Side-chain changes in a minibinder against a pyridoxamine 5'-phosphate oxidase domain protein

A tryptophan sits just past the end of a short strand on the target, a pyridoxamine 5'-phosphate oxidase N-terminal domain-containing protein, and offers its broad ring to a 74-residue minibinder. Every structure and every change in binding described here is predicted, not measured.

Target sequence: MASSLNDAGRALVDGPNFATIATINPDGSPQTSVVWVARDGADLLFSTVVGRKKDRNLRRDPRVSVSIFDIAQPYSYIEVRGEVTLTEEGGRELINSLSQKYTGADYTADGPEDVRVVVRLTPQRVVGTAA

Starting binder sequence: SEEAAAEEETAVVKALFRRSFLLILEDAGKANEKSPAYKALMEKLDKFPKKPEDRVKVIKEVMKEFVEQKAPNF

Here is the predicted structure of the unmutated complex.
Amino acid sequence: MASSLNDAGRALVDGPNFATIATINPDGSPQTSVVWVARDGADLLFSTVVGRKKDRNLRRDPRVSVSIFDIAQPYSYIEVRGEVTLTEEGGRELINSLSQKYTGADYTADGPEDVRVVVRLTPQRVVGTAA
Amino acid sequence: SEEAAAEEETAVVKALFRRSFLLILEDAGKANEKSPAYKALMEKLDKFPKKPEDRVKVIKEVMKEFVEQKAPNF
């Protein structure tokens, strides 16, 4: 049972793979969604907007589980568990960087009042065939 | 056979990406036939490529269209 990404796990995060993130609803039930992911050293980065469901869930309860599988070999996968921190600084830069990774262009879908949030996960537990 | 194994792999990968893209649209309330992003997804899935390198290109094209249609709710 690993507490950080190894080379294989980092490759999954850095590749064009989608992440499924689970957050905790007010009633304790899970909510999952598919998101883009980036890496900053040992940490995973995700983007959301102030007031979105994920943002509200994570501000109340920062625990997450994130599943990533290799689009080329889906038996190769990781699940990363931990707690996140949320900061607004760098949020626009992150969503543009993610959009460039996954689409080749900056992110143009936000409205003028959207405030981007950097969701940072420092892994506490990493499991799966690529852990 | 080698052809049968490759076809099965393509079907599995296609199903996983279909699920991922539909969840992105569903999170935004756009997983329906009235949505241009949904229609674009269905069209690309009908022609889902067998070669891995071609798959990545198609996936990026779909995500670019989703962003242009303001479909994701990230």
């Amino acid at each position: 049972m690993a507490s950080s990404l190894n080379d294989a796990g980092r490759a999954l995060v850095d590749g064009p793979n989608f992440a499924t993130i689970a957050t905790i609803n007010p009633d304790g039930s899970p909510q999952t969604s598919v998101v883009w992911v980036a890496r900053d050293g040992a940490d995973l980065l995700f983007s959301t907007v102030v007031g979105r469901k994920k943002d509200r869930n994570l501000r109340r309860d920062p625990r997450v589980s994130v599943s990533i599988f290799d689009i080329a070999q889906p038996y190769s996968y990781i699940e990363v568990r931990g707690e996140v921190t949320l900061t607004e600084e760098g949020g626009r830069e992150l969503i543009n960087s993610l959009s460039q990774k996954y689409t080749g262009a900056d992110y143009t879908a936000d409205g003028p009042e959207d405030v981007r949030v950097v969701v940072r996960l420092t892994p506490q537990r990493v499991v799966g065939t690529a852990a | 056979s080698e052809e049968a194994a490759a076809e099965e792999e393509t079907a599995v990968v296609k199903a996983l990406f279909r699920r991922s893209f539909l969840l992105i649209l569903e999170d935004a309330g756009k997983a329906n036939e009235k949505s241009p992003a949904y229609k674009a997804l269905m069209e690309k899935l009908d022609k889902f490529p067998k070669k891995p390198e071609d798959r990545v290109k198609v996936i990026k094209e779909v995500m670019k269209e989703f962003v242009e249609q303001k479909a994701p709710n990230f």

That tryptophan is W36. The binder's first helix lies across target F18, V34, F69, I71 and P74, and its third helix runs from target P16 past F18 and W36 to T103 and Y107. The binder ends in a loop whose terminal F74 rests on target V35, W36 and Y107. Each variant is compared with the reference, the best design so far, which at first is the starting binder.

The first variant combines D27A in the first helix with F74L at the terminus, and it is a far poorer predicted binder. In the reference, binder D27 only grazes target Q31 and K54, while F74 adds to its ring contacts a backbone hydrogen bond to target R52. The variant cannot be placed reliably. Losing the ring is a plausible cause, but the two changes are not separated.

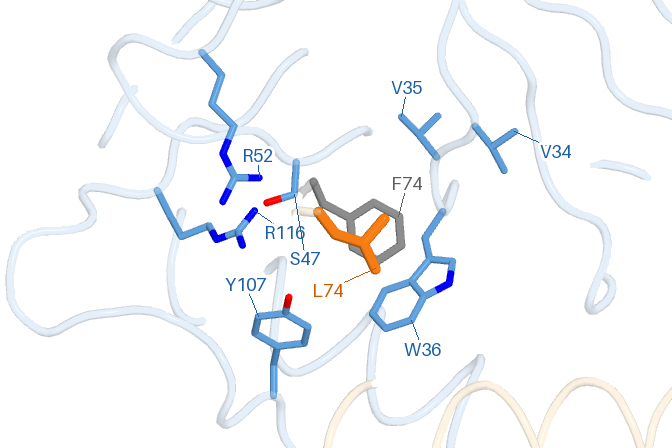
Binder F74L near target V35, W36, R52 and Y107, with the old side chain in gray, the new one in orange and target residues in blue. Each close-up shows one of several predicted models, with close polar atoms joined by dashes; only those that persist from model to model count as bonds in the text.

With V67R alone, in the third helix, computed binding goes down sharply. Binder V67 sits against target W36 and Y107, and the arginine variant yields no trustworthy complex. A long, charged side chain probably cannot replace a compact hydrophobic one against these rings. The starting binder remains the reference.

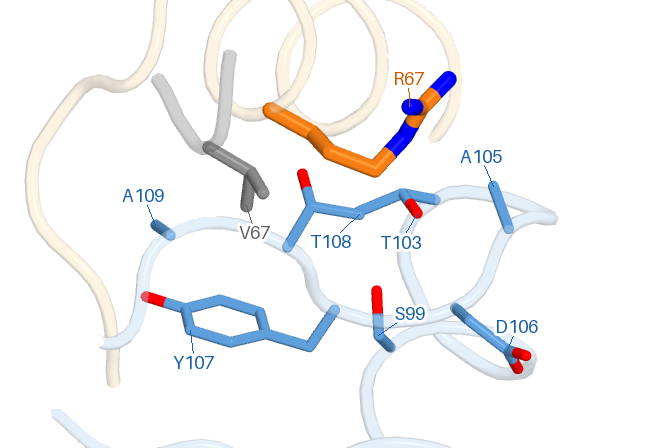
Binder V67R with target T103, D106, Y107 and T108.

L23K, in the first helix, is expected to enhance affinity. Binder L23 leans on target V34, and the lysine keeps that contact while adding a hydrogen bond to the backbone of target T32. Lysine seems suited to this strand because its hydrocarbon stem can cover the valine while its amino group reaches a carbonyl. This variant becomes the reference.

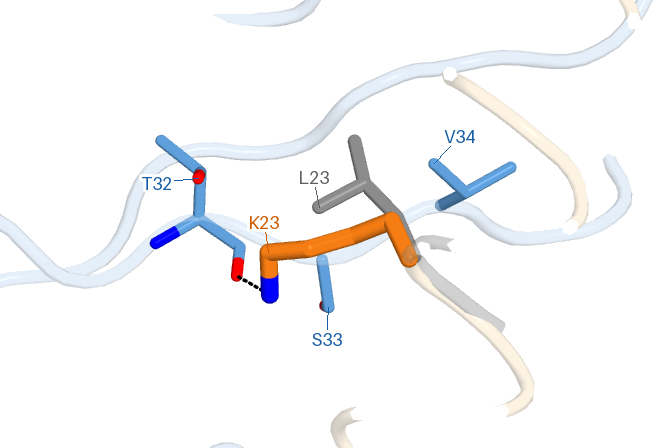
Binder L23K beside target T32, S33 and V34.

Pairing the reversal K23L with F74Y gives a variant that scores far below the reference. Binder L23 still meets target V34 but cannot bond to T32. Binder Y74 keeps target V35 and W36, gains hydrogen bonds to W36 and, through its backbone, R116, and leaves Y107. New hydrogen bonds thus do not guarantee a gain, although the tyrosine's own effect is mixed with that of losing the lysine.

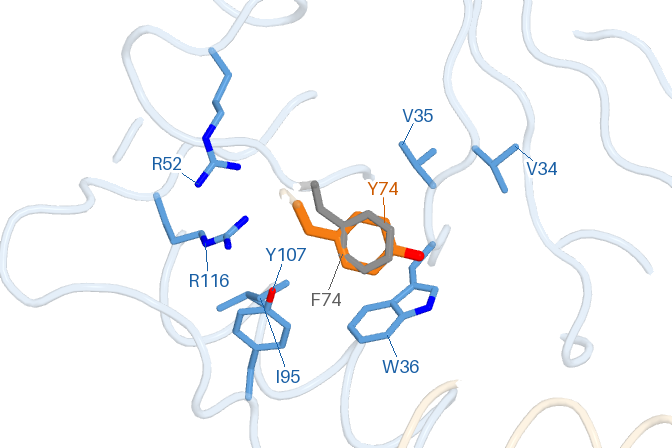
Binder F74Y among target V35, W36, R52, Y107 and R116.

The next variant carries L16G, K23R and D27H in the first helix and K60R in the third. The predicted effect is strongly negative. Binder G16 gives up the leucine's packing with target F69 and P74, R23 finds no lasting partner, and H27 stays marginal, although R60 settles against target T103. The lost packing and T32 bond may both contribute, as may glycine's tendency to loosen a helix.

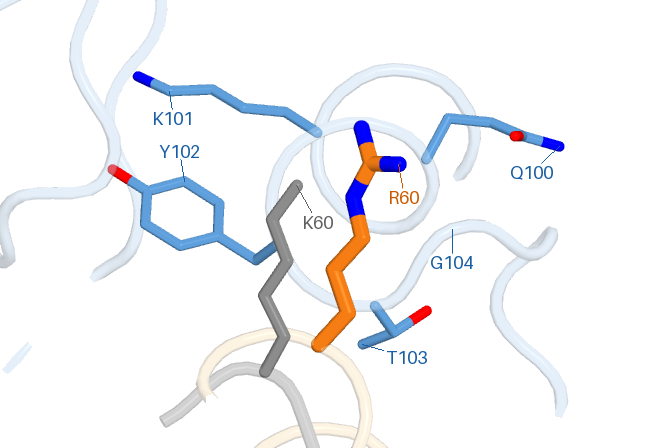
Binder K60R near target K101, Y102 and T103.

V56W in the third helix, together with F74L, makes a poorer predicted binder. Binder W56 meets target P16 as the valine does, so its bulk finds no new partner. Binder L74 retains target W36 and Y107 but loses V35. New backbone hydrogen bonds from the binder's tail to target Y107 and R116 apparently do not compensate, and neither change is kept.

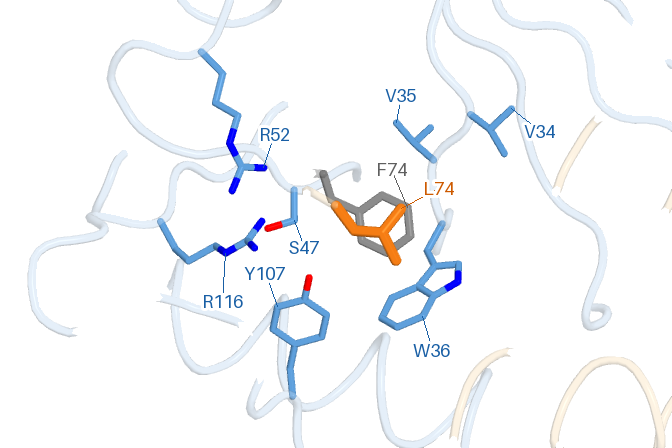
Binder F74L with target V35, W36, Y107 and R116.

On its own, F74D is expected to reduce affinity greatly. The binder's phenyl ring, which lies against target V35, W36 and Y107, gives way to a small charged group, and no dependable binding arrangement emerges. The likely reason is that aspartate covers little nonpolar surface and is costly to withdraw from water.

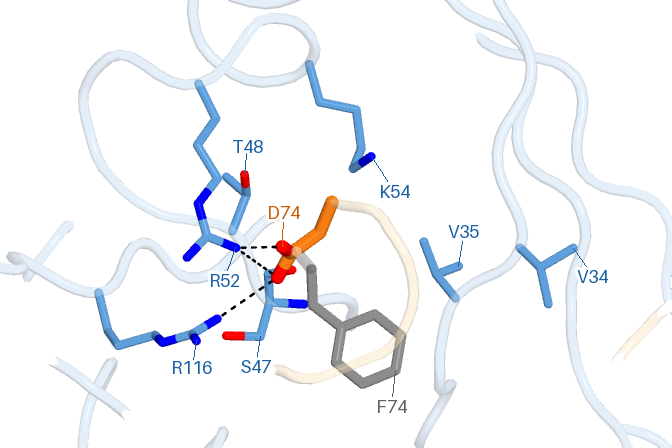
Binder F74D near target V35, R52, K54 and R116.

When L16I and D27S in the first helix join R55L and I59V in the third, computed binding goes down steeply. In the reference, binder L16 contacts target F69 and P74, binder I59 contacts target F18 and I71, and the other two positions are peripheral. The variant's placement is too uncertain to show which change does the damage.

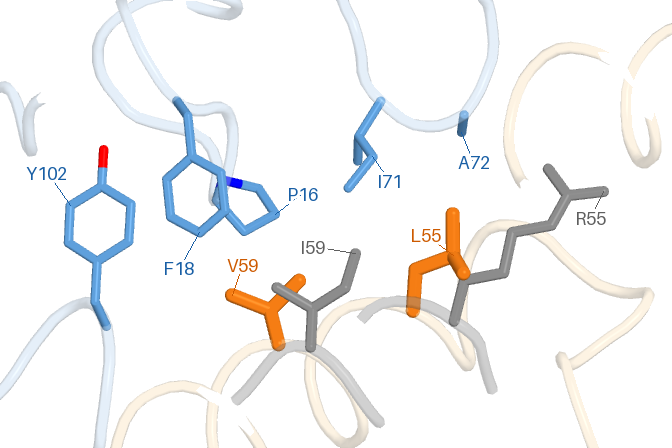
Binder I59V and R55L with target P16, F18, I71 and A72.

A variant with K64Q in the third helix and N73E in the tail scores below the reference. Binder Q64 keeps the lysine's contact with target T103. Binder N73 packs against target R52 and hydrogen-bonds to it, whereas E73 holds it only through the backbone. Glutamate might seem a natural partner for arginine, but no salt bridge appears, and the lost side-chain contact may explain the decline.

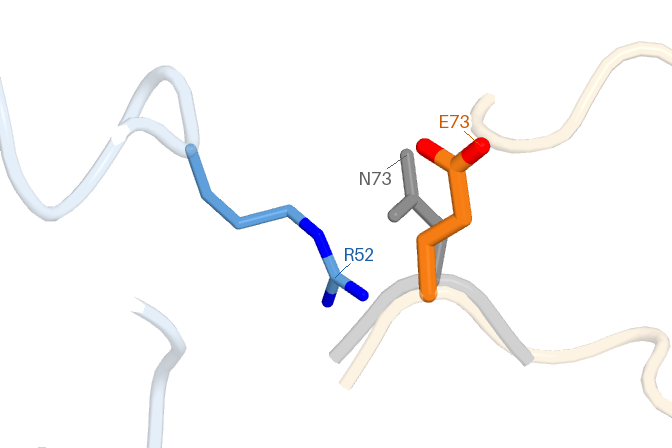
Binder N73E beside target R52.

L16Y and I24V, both in the first helix, have a strongly negative predicted effect. Binder Y16 stays on target F69, leaves P74 and hydrogen-bonds to target T20, while binder V12 picks up P74. Binder V24, a carbon shorter than isoleucine, no longer keeps hold of target V34.

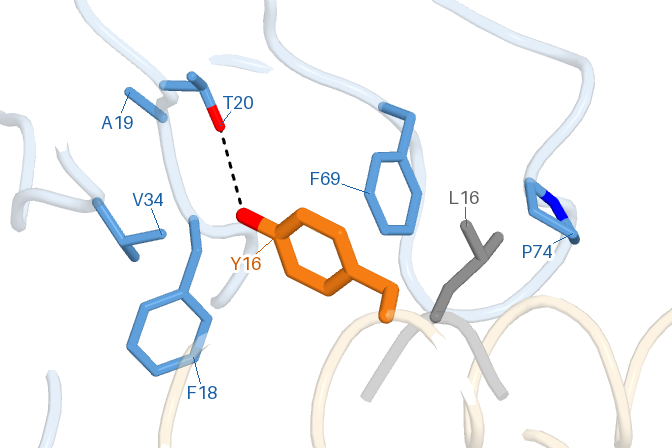
Binder L16Y among target F18, T20, V34, F69 and P74.

L16Y alone leaves computed binding about the same. The tyrosine again touches target F69 without P74, this time with no bond to T20. Its tolerance here points to I24V as the cause of the preceding drop, at least in the company of Y16. The L23K design remains the reference.

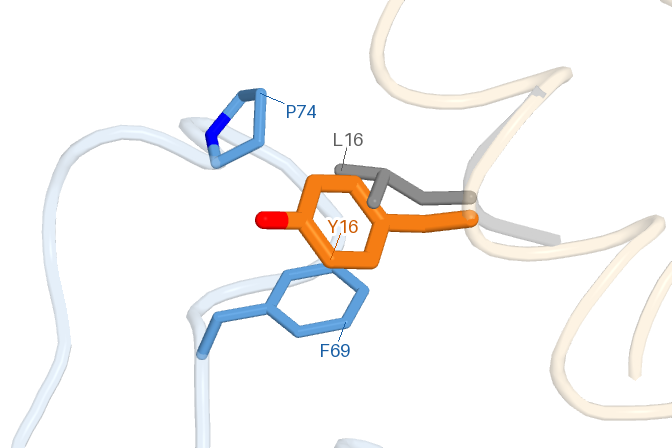
Binder L16Y with target F69 and P74.

Combining E9V, L16M and I24L in the first helix with K60Q in the third produces a far poorer predicted binder. Binder E9 and K60 only skim the target in the reference, whereas L16 and I24 supply packing, the latter against target V34. Another disturbance at position 24 is suggestive, but there is no reliable complex in which to check it.

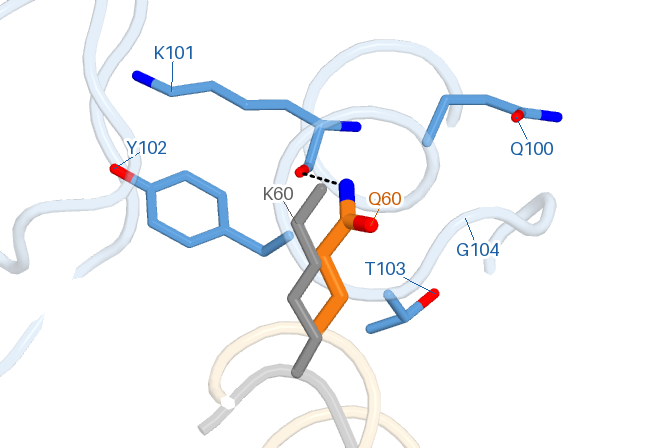
Binder K60Q near target K101, Y102 and T103.

With F21S in the first helix and I59S in the third, computed binding goes up. Both original side chains press on target F18, and the serines merely brush it. Elsewhere, binder E9 and V12 gain target P74, V12 also reaches Y75, and binder L16 loses P74. Removing bulk may let the first helix settle differently, though the local contacts do not explain the gain. Both serines join K23 in the new reference.

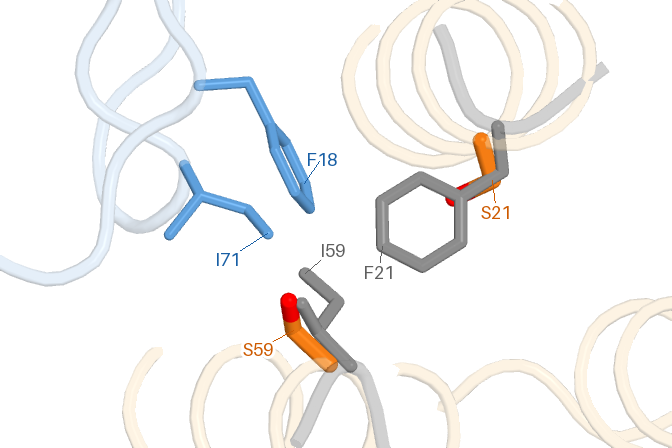
Binder I59S and F21S beside target F18 and I71.

M63Y in the third helix and N73Q in the tail are together expected to reduce affinity greatly. Binder M63 spans target F18 and W36, and binder N73 lies against target R52, but neither replacement maintains a contact. Some first-helix packing also disappears. A rigid ring may not fit where flexible methionine does, although N73Q could share the responsibility.

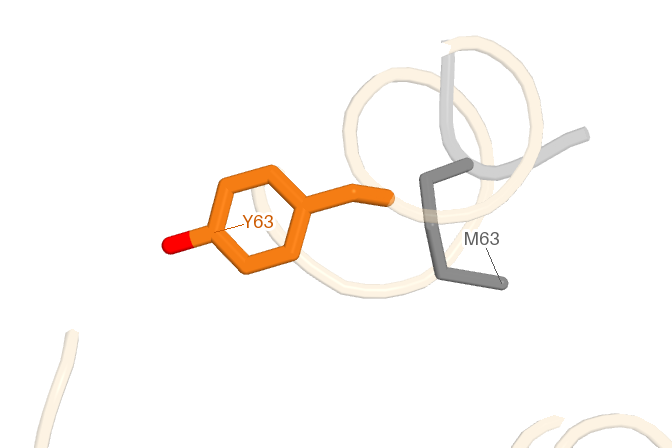
Binder M63Y, with the old binder laid onto the new pose and no target residue near enough to draw.

The variant bearing V12L, L16F and D27Q in the first helix, plus F74V, scores far below the reference. Binder L12 keeps target P74 and Y75, binder F16 adds P74 to its F69 contact, and binder Q27 engages target S33 and the V34 backbone. However, binder V74 loses target V35 and W36, binder V67 also leaves W36, and the bonds from binder K23 to target T32 and from binder N73 to target R52 vanish. These losses seem to outweigh the gains.

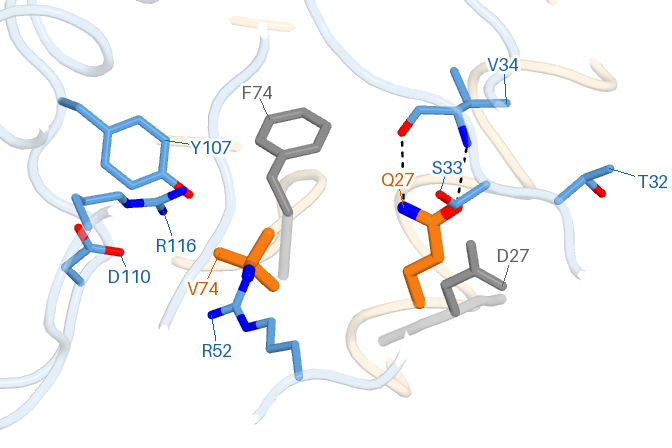
Binder F74V and D27Q with target S33, V34, R52 and Y107.

For S20R in the first helix with K70M in the tail, the predicted effect is strongly negative. Binder R20 reaches target V34 as well as F18, while binder E9 and V12 slip off target P74. Binder M70 still touches target A109 but lacks the amino group that bonds to the T108 backbone. Either crowding at position 20 or the missing bond could be responsible.

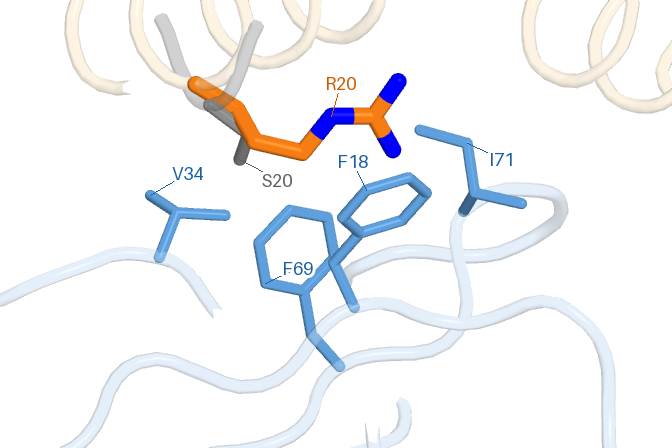
Binder S20R among target F18, V34, F69 and I71.

E9Q, V13A and S20T in the first helix, with R55W in the third, give a better predicted binder. Binder Q9 trades contacts with target Q73 and P74 for a hydrogen bond to the A72 backbone. Binder R55 previously supplies such a bond, and W55 packs against A72 instead. Binder A13 keeps target I71, binder T20 makes only light contact, and binder L16 gains target I71 and P74 as V12 withdraws. The set may fit this target loop better, though no single change can be credited. All four enter the reference.

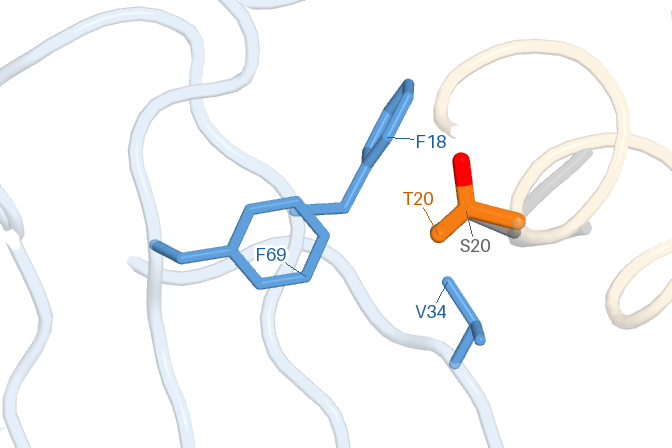
Binder S20T near target F18, V34 and F69.

Adding T20M, M63W, N73Q and F74I sends computed binding far down. The changes enlarge a lightly touching first-helix residue and replace the binder side chains that meet target F18, W36 and R52 from the third helix and tail. No credible complex results. Disruption around W36 is a reasonable guess, but the causes cannot be separated.

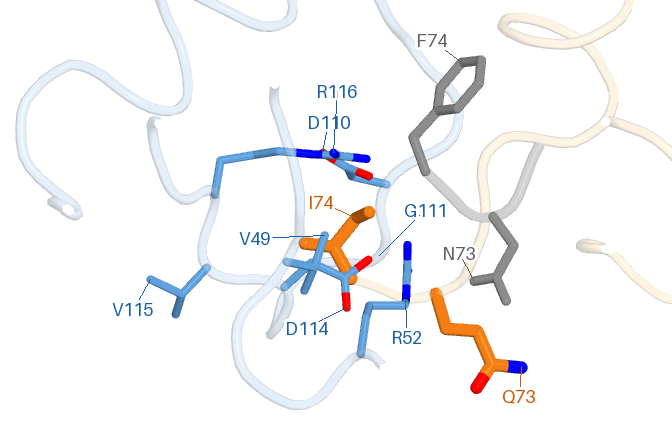
Binder F74I and N73Q, with the variant laid onto the earlier design's pose, near target V49, R52 and R116.

The tail changes N73V and F74N score below the reference. Binder V73 leaves target R52 for W36. Binder N74 touches target W36 and I95 and bonds to the W36 backbone, but gives up V35 and Y107, while binder K70 loses its bond to target T108. The tail seems to find an alternative, less favorable fit, and neither change is kept.

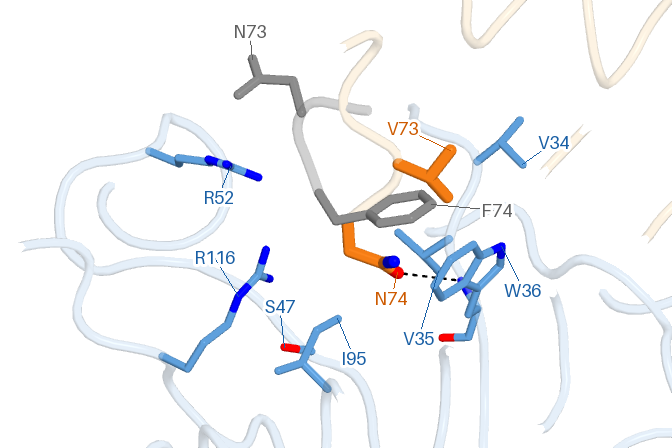
Binder F74N and N73V among target V35, W36, R52 and I95.

The best design overall carries E9Q, V13A, S20T, F21S, L23K, R55W and I59S. It is a far better predicted binder than the start, and its interface is modelled with confidence.

Final binder sequence: SEEAAAEEQTAVAKALFRRTSLKILEDAGKANEKSPAYKALMEKLDKFPKKPEDWVKVSKEVMKEFVEQKAPNF

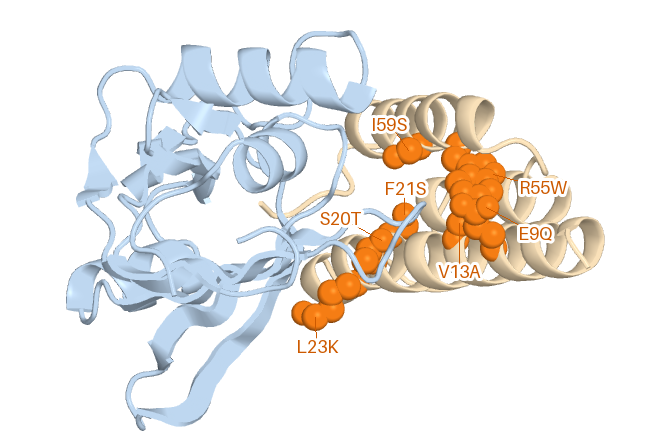
The whole final complex, with the target in pale blue, the binder in pale orange and side chains that differ from the start as orange spheres.

Around target W36, the predictions favor hydrophobic binder side chains of particular shapes: a flexible M63 that also reaches target F18, a compact V67 that also meets Y107, and F74 spanning V35, W36 and Y107. The clearest things to avoid are arginine at binder position 67 and aspartate at 74, each very costly alone. Every other replacement of F74 or M63 also scores lower, though always alongside other changes.

Along the target strand, the predictions favor binder K23, which covers V34 and bonds to the T32 backbone, and probably the full reach of I24. In the tail, the best design retains polar side chains that bond to the target, K70 to the T108 backbone and N73 to R52, although neither is tested alone.

Near target F69 to P74, binder position 16 accepts leucine or tyrosine, and Q9, A13, T20 and W55 are favored as a group. Beside target F18, small serines at binder positions 21 and 59 are favored as a pair over larger hydrophobic residues. Across the site, the predictions favor keeping the packing around target W36 and V34 intact over adding bulk or hydrogen bonds at its expense.